Interface swaps in a nanobody against Aerococcus rhodanese

The target is rhodanese from Aerococcus, in a sequence that may be only one domain of the protein. The site addressed here poses a mixed chemical problem. Nonpolar residues V39, F41, P42 and L53 lie beside a strongly acidic stretch, D51, D52, D54 and D56, while Y30 and H49 add polar aromatic surface. A binder has to cover the nonpolar part without stranding the charged groups, and it can also hydrogen-bond to the target's backbone around A38 and H40.

The target sequence is: MNQVTIEEFYDIVKADGSVNILDVRPRELYEEGHVPGAVHFPLSEIEDHLDDLDKDQVYYVICHDGKGSKKGTEILDKNGFNAINVEKGVPDYPGELEK

The binder is a nanobody, numbered sequentially along the chain shown rather than by an antibody scheme. The starting sequence is: QVQLVESGGGLVQTGGSLRLSCAASGRTSDIYFMGWFRQAPGKEREFVSSIYLRGGFIFYANSVKGRFTISRDNAKNTVYLQMNSLKAEDTAVYYCAAKLDNLLRTRRPDAYDYWGQGTQVTVSS

This is the structural model for those sequences.
Amino acid sequence: MNQVTIEEFYDIVKADGSVNILDVRPRELYEEGHVPGAVHFPLSEIEDHLDDLDKDQVYYVICHDGKGSKKGTEILDKNGFNAINVEKGVPDYPGELEK
Amino acid sequence: QVQLVESGGGLVQTGGSLRLSCAASGRTSDIYFMGWFRQAPGKEREFVSSIYLRGGFIFYANSVKGRFTISRDNAKNTVYLQMNSLKAEDTAVYYCAAKLDNLLRTRRPDAYDYWGQGTQVTVSS
């Protein structure tokens, strides 16, 4: 499984604001605040909407505490997508969040 | 309360290029994704490309990858579709669409809340 620490992830987002970030948390948590540029892709719906992703792109997967994003990354890996798990989660993100 | 106006369509030869524009007005701060769909006579509206306005997500239908490029100018509330290496099968009415939801579900027409009137693209030999 490919993964990065939350600190490495922060550096990546700062350097390239156009990285693809999938937030797999429930909608309520996503709406309270998320990493800038993150799109909502809830864990419970991933397998139903794989057609919305592109196998040629790399996706960073983030959740609240690292457990949901690890599961989400495993689902994406199993289905042939290029996914990177973000260790820890949104509460540990050192940057400003957006709503 | 969102209005979308497409422009840039026309007649072009096979192998040629066109650039489509879609200007959004109204409550544009509520838009999360903009996309391009197309509809040929006798066919259903099909996904072409989409772009997330608040990040780096960009998607293409497999049939246009490498030939079409979507881009945005947030200051003008406009997205563009650069269409290169055009083929006869690209002939269609091209529609701009806006999605007011940040859920990643961009390839289905029913995920989009507002639509433009369309612009005709005709590719001939």
């Amino acid at each position: 499984m490919n993964q990065v620490t939350i600190e490495e992830f922060y550096d990546i987002v700062k350097a390239d604001g156009s990285v693809n970030i999938l937030d797999v948390r429930p909608r309520e948590l996503y709406e309270e605040g998320h990493v800038p540029g993150a799109v909502h892709f809830p864990l419970s719906e991933i397998e139903d909407h794989l057609d919305d992703l592109d196998k040629d792109q790399v996706y960073y997967v983030i959740c609240h505490d690292g457990k949901g994003s690890k599961k989400g990354t495993e689902i994406l890996d199993k289905n042939g997508f290029n996914a990177i798990n973000v260790e820890k989660g949104v509460p540990d993100y050192p940057g400003e969040l957006e709503k | 309360q969102v209005q979308l106006v497409e422009s840039g369509g026309g007649l072009v030869q096979t192998g040629g290029s066109l650039r489509l524009s879609c200007a959004a007005s109204g409550r544009t701060s509520d838009i999360y994704f903009m996309g391009w769909f197309r509809q040929a006579p006798g066919k259903e509206r099909e996904f072409v490309s989409s772009i997330y306005l608040r990040g780096g997500f960009i998607f293409y239908a497999n049939s246009v990858k490498g030939r079409f490029t979507i881009s945005r100018d947030n200051a003008k509330n406009t997205v563009y579709l650069q269409m290169n290496s055009l083929k006869a099968e690209d002939t269609a009415v091209y529609y701009c669409a806006a999605k007011l939801d940040n859920l990643l579900r961009t390839r289905r027409p029913d995920a989009y809340d507002y639509w433009g009137q369309g612009t005709q693209v005709t590719v001939s030999s």

In the starting model, F33 of CDR1 and Y52 and F57 of CDR2 gather around target V39. In CDR3, L104 covers V39, F41 and L53, and its backbone pairs with that of H40. Framework residue K65 forms salt bridges with D54 and D56. Structures and outcomes alike are computed, not measured, and whether any of these designs really binds is unknown.

Trial 1. The swap is Y52L, in CDR2. Y52 packs on target G37 and V39, and its side chain hydrogen-bonds to the backbone of A38. The variant is a far poorer predicted binder, so the start remains the best design so far. The model finds no reliable placement for L52. A likely reason is that leucine, though nonpolar enough for V39, cannot form the hydrogen bond that tyrosine makes.

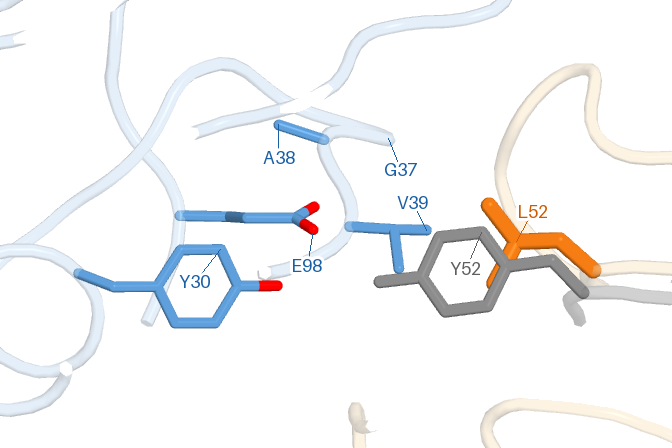
Close-up of Y52L, with the old side chain in gray, the new one in orange and target residues Y30, G37, A38, V39 and E98 in blue. Only one of the repeated predictions is pictured each time, with dashes for its possible hydrogen bonds; a bond that most other predictions lack is treated as absent in the text.

Trial 2. The swap is R105Y, in CDR3, where R105 rests against target H49. It is predicted to be tolerated, with binding about level with the best design so far, which is kept. Y105 touches F41, E45 and H49 and hydrogen-bonds to E45, and neighboring L103 gains contact with H40. Tyrosine probably serves as well as arginine because it offers both an aromatic face and a polar group to this mixed surface.

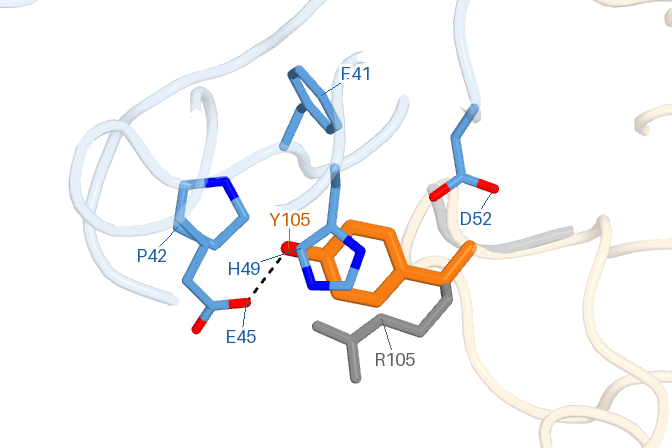
Close-up of R105Y with target residues F41, P42, E45, H49 and D52.

Trial 3. The swap is I58N, in CDR2. I58 meets the target through its backbone, which hydrogen-bonds to Q57. The change is predicted to be damaging, by a plain rather than a large margin, and is not carried forward. N58 retains only a marginal contact with Q57, and the hydrogen bond from binder N102 to target Y30 disappears. The weakened backbone link may contribute, but the contacts do not show why the side chain itself matters.

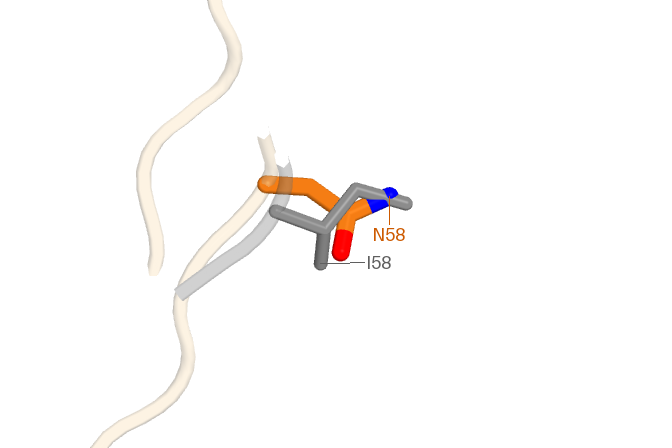
Close-up of I58N, where no target residue is close enough to be drawn.

Trial 4. The swap is F59Y, in CDR2. F59 lies at the edge of contact with target D52, L53, D54, Q57 and Y59. With tyrosine here the design is a far poorer predicted binder, and the best design so far stands. The position of Y59 in the binder is not resolved with any certainty. The two side chains differ only by a hydroxyl, so the added polar group is the probable cause, though no contact shows what it disturbs.

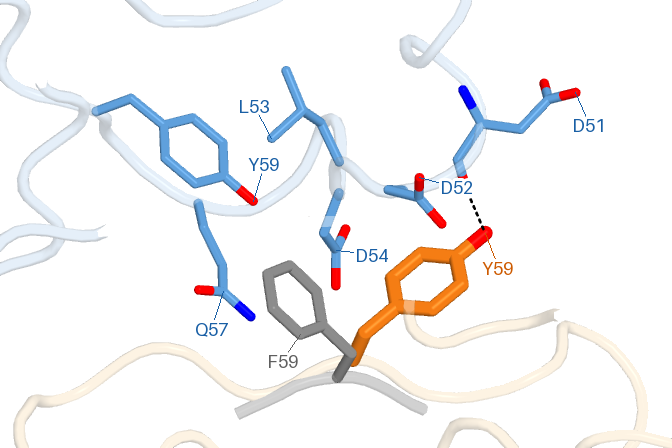
Close-up of F59Y with target residues D51, D52, L53, D54, Q57 and Y59.

Trial 5. The swap is N102G, in CDR3. The N102 side chain packs on and hydrogen-bonds to target Y30, while its backbone pairs with that of H40. The variant is a far better predicted binder and becomes the best design so far. G102 keeps the backbone pairing and gives up the side-chain contacts. Binder Y52 now hydrogen-bonds to Y30 and packs on A38, and the R54 side chain hydrogen-bonds to the backbone of K99. Removing the asparagine side chain probably makes room for Y52 to take over Y30.

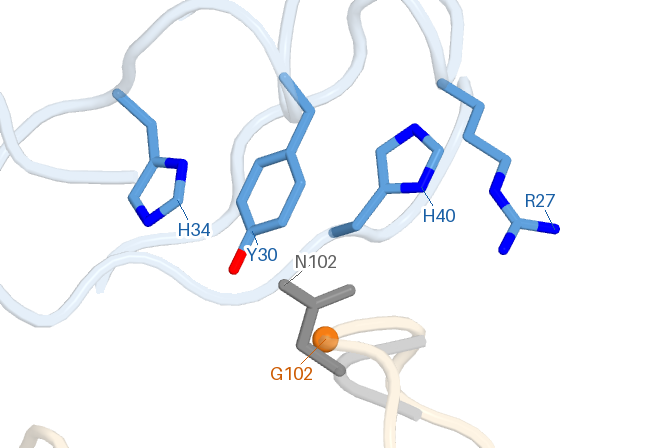
Close-up of N102G with target residues R27, Y30, H34 and H40.

Trial 6. The swap is R105F, in CDR3, replacing the arginine that packs on target H49. It is predicted to be strongly damaging, and G102 with R105 remains the best design so far. F105 does reach F41, E45 and H49, and L104 gains contact with D52 and L53. Against that, T106 and R107 lose their backbone hydrogen bonds to D52, and F59 leaves D54. Phenylalanine probably suits this spot poorly because it has no polar group to offer E45 or H49, unlike arginine or tyrosine.

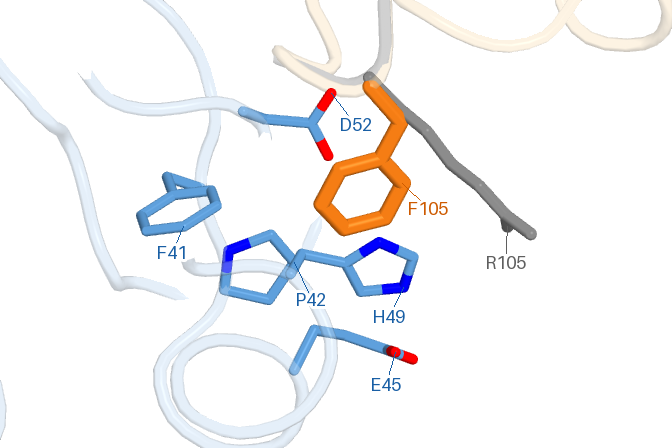
Close-up of R105F with target residues F41, P42, E45, H49 and D52.

Trial 7. The swap is G56L, in CDR2, at a glycine that only grazes target G17, S18 and N20. The leucine variant is a far poorer predicted binder and is dropped. L56 gains packing on S18, but the backbone hydrogen bond from I58 to Q57 is lost, as is the contact between F59 and D54. The likely reason is size: a bulky side chain where there was none appears to push the neighboring residues out of place.

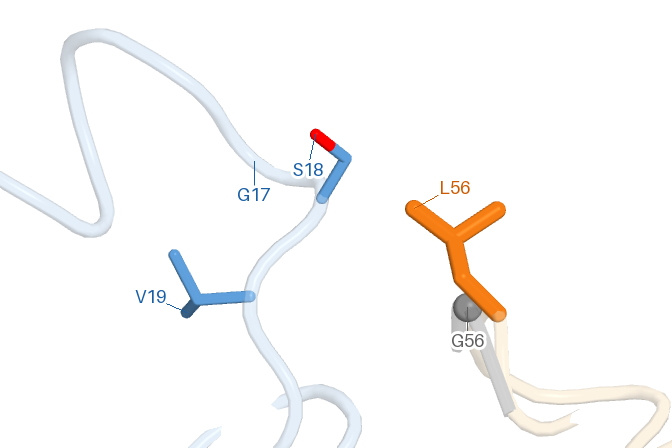
Close-up of G56L with target residues G17, S18 and V19.

Trial 8. Two swaps are made together, Y32I in CDR1 and R105Y in CDR3. Y32 has slight contact with target Y30 and K99, and R105 packs on H49. The pair is predicted to be badly damaging, and the best design so far is unchanged. I32 keeps no lasting contact with the target, whereas Y105 touches F41, E45 and H49 and hydrogen-bonds to E45. Elsewhere L104 gains L53, but Y52 loses its hydrogen bond to Y30, and T106 and R107 lose their backbone hydrogen bonds to D52. Since R105Y alone was tolerated in the starting design, suspicion falls on the loss of the polar, aromatic Y32, but this trial does not separate the two.

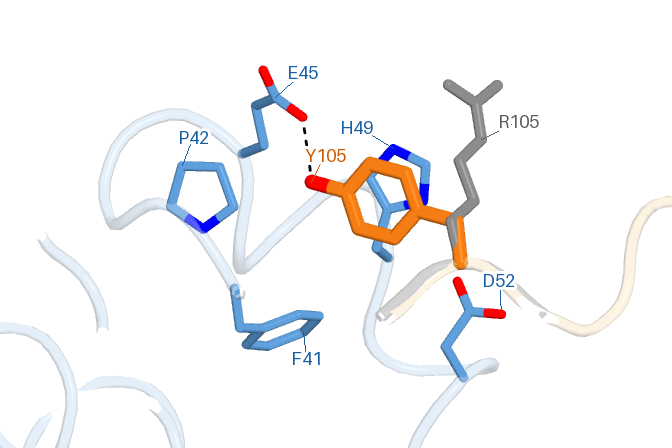
Close-up of R105Y from the paired variant, with target residues F41, P42, E45, H49 and D52.

Trial 9. The swap is F59I, in CDR2, where F59 now packs on target L53 and D54. The result is a better predicted binder, by a plain margin, and I59 joins G102 in the best design so far. I59 packs on D52 and L53, and R107 gains contact with D51, while F57 loses I21. A smaller side chain that is still nonpolar probably suits the ground beside L53, in keeping with the poor showing of tyrosine here.

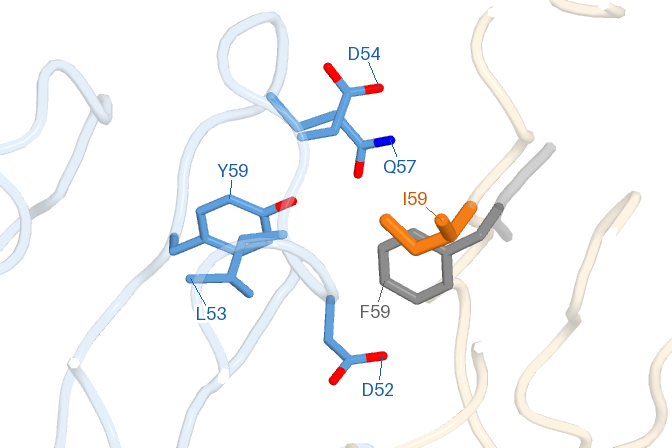
Close-up of F59I with target residues D52, L53, D54, Q57 and Y59.

Trial 10. The swap is F33L, in CDR1, at the phenylalanine that packs on target V39. Predicted binding falls sharply, and F33 is retained. L33 holds no stable contact with the target. The effects spread: Y52 leaves A38, I59 leaves L53, and L104 loses its backbone pairing with H40. Leucine is nonpolar too, so the likely shortfall is the broad aromatic ring, which covers more of V39.

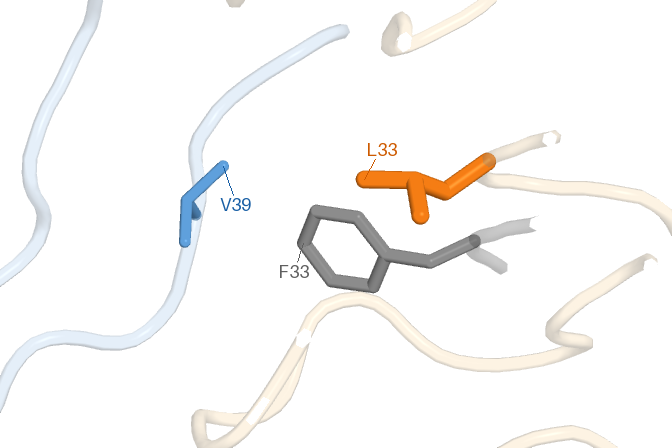
Close-up of F33L with target residue V39.

Trial 11. The swap is F33I, which tests a branched side chain in place of the same V39-packing phenylalanine. This variant is also a far poorer predicted binder, leaving the best design so far as it was. The model cannot place I33 dependably, so its contacts say little. The inference from leucine still fits, since isoleucine also lacks an aromatic ring.

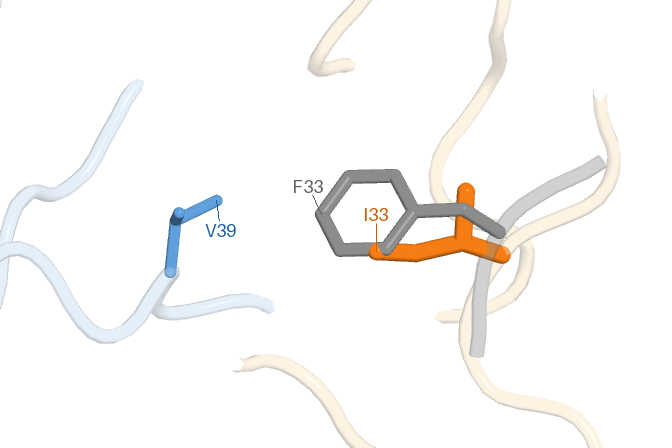
Close-up of F33I with target residue V39.

Trial 12. The swap is Y52V, in CDR2. Y52 now hydrogen-bonds to target Y30 and to the backbone of A38, and packs on G37, A38 and V39. Valine is predicted to be severely damaging here, and the swap is rejected. V52 touches only G37, and the whole binding pose shifts. Y32 picks up hydrogen bonds to Y30, H34 and the backbone of G37, but R54 loses K99, I58 loses Q57 and I59 loses L53. As with leucine, the probable cause is a side chain that cannot hydrogen-bond, and valine is also much smaller.

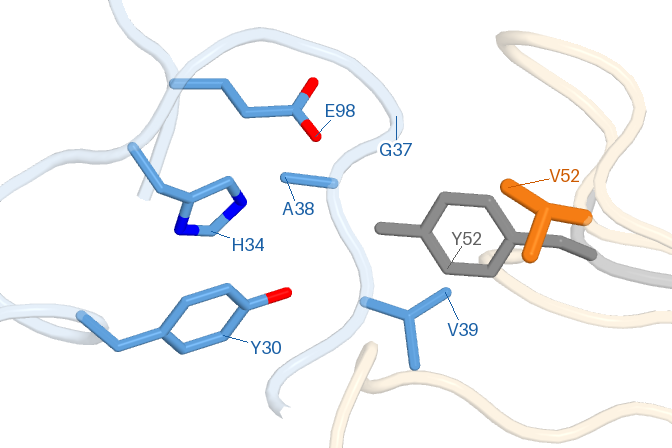
Close-up of Y52V with target residues Y30, H34, G37, A38, V39 and E98.

Trial 13. Two CDR2 swaps come together, F57Y and I59L. F57 packs on target N20, L22, V39, L53 and Y59, and I59 on D52 and L53. The double variant is a better predicted binder, again by a plain margin, and both swaps enter the best design so far. The Y57 side chain hydrogen-bonds to the backbone of D52, and L59 packs on D52. The new hydrogen bond may help offset the packing lost around F57, but neither swap is tested alone, so the gain belongs to the pair.

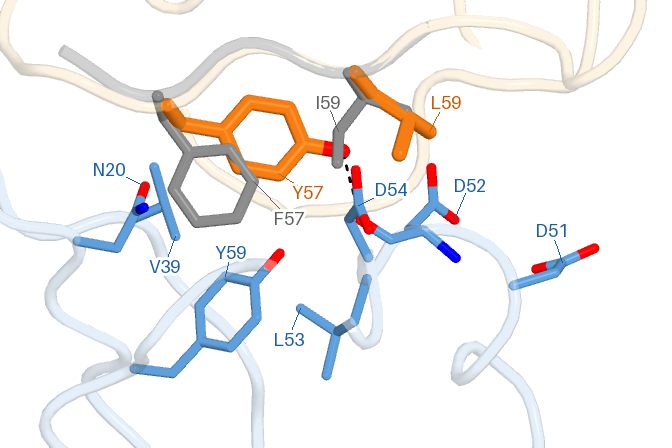
Close-up of F57Y and I59L with target residues N20, V39, D51, D52, L53, D54 and Y59.

Trial 14. The swap is R54K, in CDR2. The R54 side chain hydrogen-bonds to the backbone of target K99. The change is predicted to be tolerated, with no clear difference in binding, and R54 is kept. K54 makes only glancing contact with G37, E98 and K99, without the hydrogen bond. Keeping a positive charge close to acidic E98 may be why so little is lost.

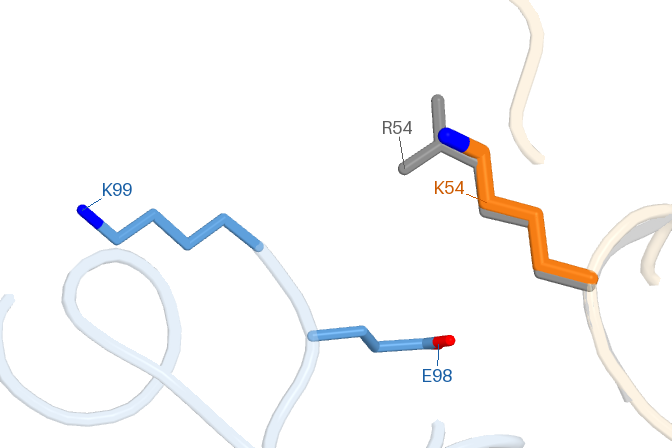
Close-up of R54K with target residues E98 and K99.

Trial 15. The paired swaps are Y57P in CDR2 and L104P in CDR3. The Y57 side chain hydrogen-bonds to the backbone of target D52. L104 packs on V39, F41 and D52, and its backbone pairs with that of H40. Together the prolines make a far poorer predicted binder, and neither is carried forward. Neither new residue has a trustworthy position in the model. Proline stiffens the chain and removes both original side chains, which probably costs contacts at each site, but the share of each swap is unknown.

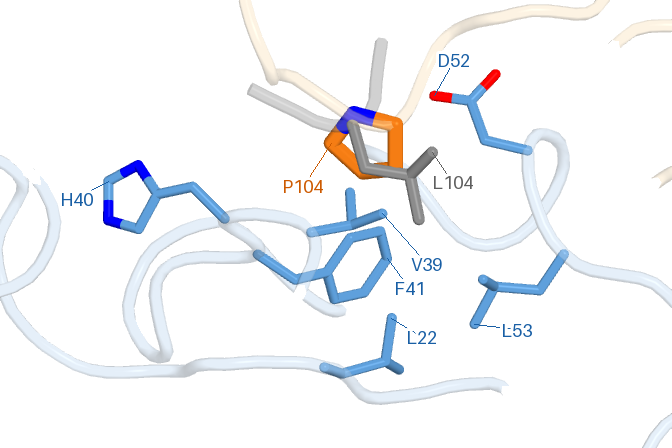
Close-up of L104P with target residues L22, V39, H40, F41, D52 and L53.

Trial 16. The paired swaps are Y32S in CDR1 and T106D in CDR3. Y32 brushes target Y30 and K99, while T106 hydrogen-bonds to D52 through both backbone and side chain. The combination is predicted to be highly damaging, and the best design so far holds. The model gives no dependable placement for S32 or D106. Aspartate is probably a poor stand-in for threonine beside D52, whose negative charge it shares, but the loss of Y32 may matter as much.

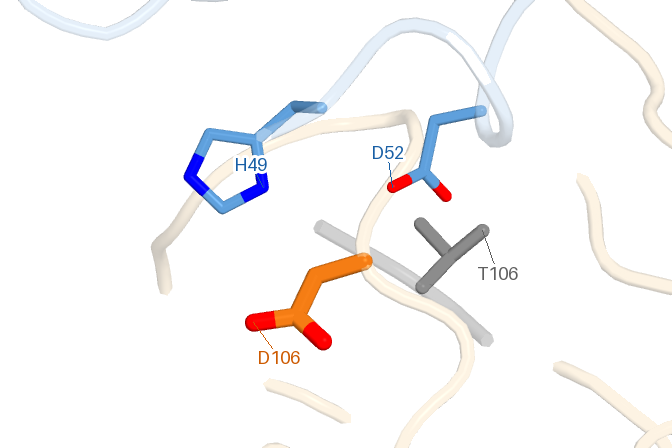
Close-up of T106D, laid onto the earlier design's pose, with target residues H49 and D52.

Trial 17. The swap is T106K, placing a long, positively charged side chain where T106 makes its two hydrogen bonds to target D52. It is a far poorer predicted binder, and T106 stays. K106 has no settled position in the model. Opposite charge alone evidently does not rescue this site in the prediction. The likelier need is for threonine's short, uncharged, hydrogen-bonding side chain, which neither lysine nor aspartate reproduces.

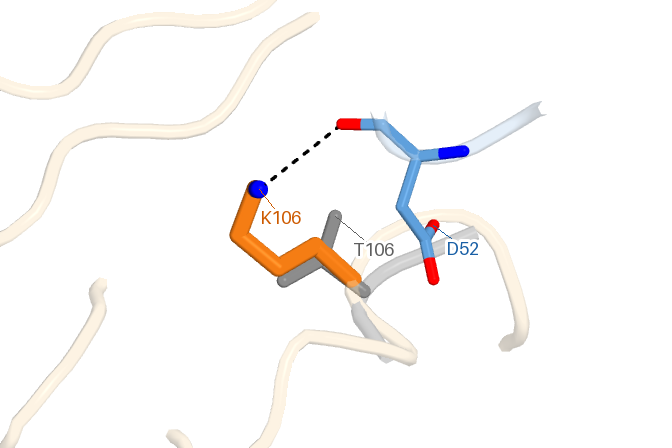
Close-up of T106K with target residue D52.

Trial 18. The swap is R105Y, made now beside Y57, L59 and G102. R105 packs on target H49. Predicted binding is about the same, so the best design so far keeps its arginine. Y105 also packs on H49, this time without the contacts to F41 and E45 seen earlier. Both side chains can lie against the histidine, which probably explains why they are interchangeable here.

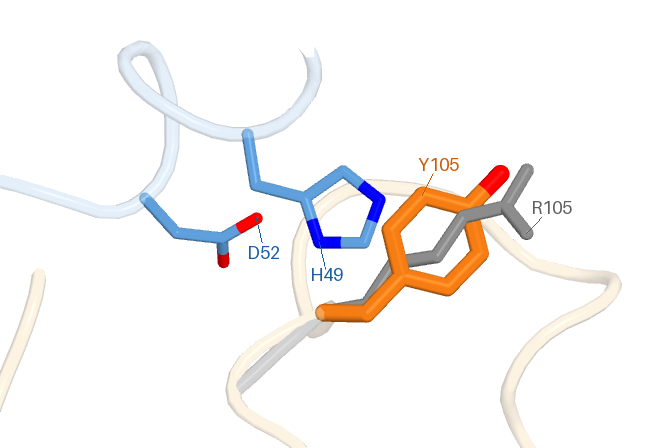
Close-up of R105Y with target residues H49 and D52.

The overall best is the design from trial 13, which carries F57Y, F59L and N102G relative to the start and is a far better predicted binder than the starting design. Its sequence is: QVQLVESGGGLVQTGGSLRLSCAASGRTSDIYFMGWFRQAPGKEREFVSSIYLRGGYILYANSVKGRFTISRDNAKNTVYLQMNSLKAEDTAVYYCAAKLDGLLRTRRPDAYDYWGQGTQVTVSS

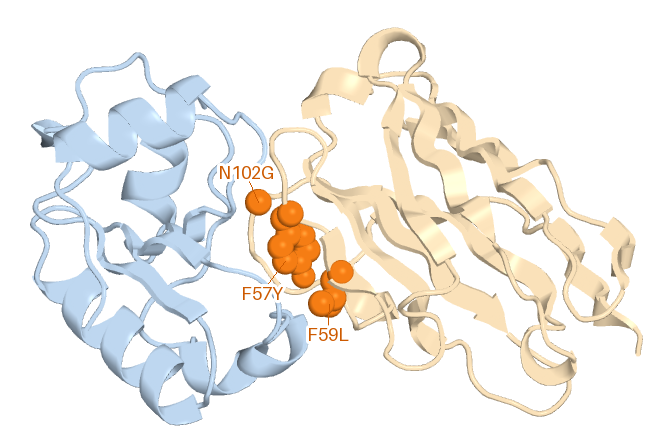
The whole final complex, with the target in pale blue, the binder in pale orange and the side chains that differ from the start as orange spheres.

What this target wants, as far as the predictions show, is a nonpolar and aromatic center with hydrogen-bonding groups around it. Position 33 favors phenylalanine against V39, since leucine and isoleucine both fail badly in the model. Position 52 favors tyrosine, which combines packing near V39 with hydrogen bonds to Y30 and A38; leucine and valine cannot do both. At position 102, glycine is strongly preferred to asparagine, apparently because it leaves Y30 to Y52.

Beside the acidic stretch, position 59 favors an aliphatic side chain. Isoleucine improves on phenylalanine, tyrosine is heavily penalized, and leucine does well in company with Y57. Tyrosine at 57 is favored only as part of that same pair. Position 106 favors threonine: lysine alone is predicted to be very damaging, and aspartate fares badly alongside Y32S. Position 105 accepts arginine or tyrosine but not phenylalanine, and position 54 accepts arginine or lysine.

The predictions also advise against bulk at G56 and against asparagine at I58. Y32 is best left alone, though both swaps tried there came with a second change. The same caution applies to proline at 57 and 104, which was tried only as a pair. L104 covers V39 and F41 in the final model, K65 forms salt bridges with D54 and D56, and R107 hydrogen-bonds to D51 and D52. K65 and R107 were never varied, so their importance is inferred from contacts alone.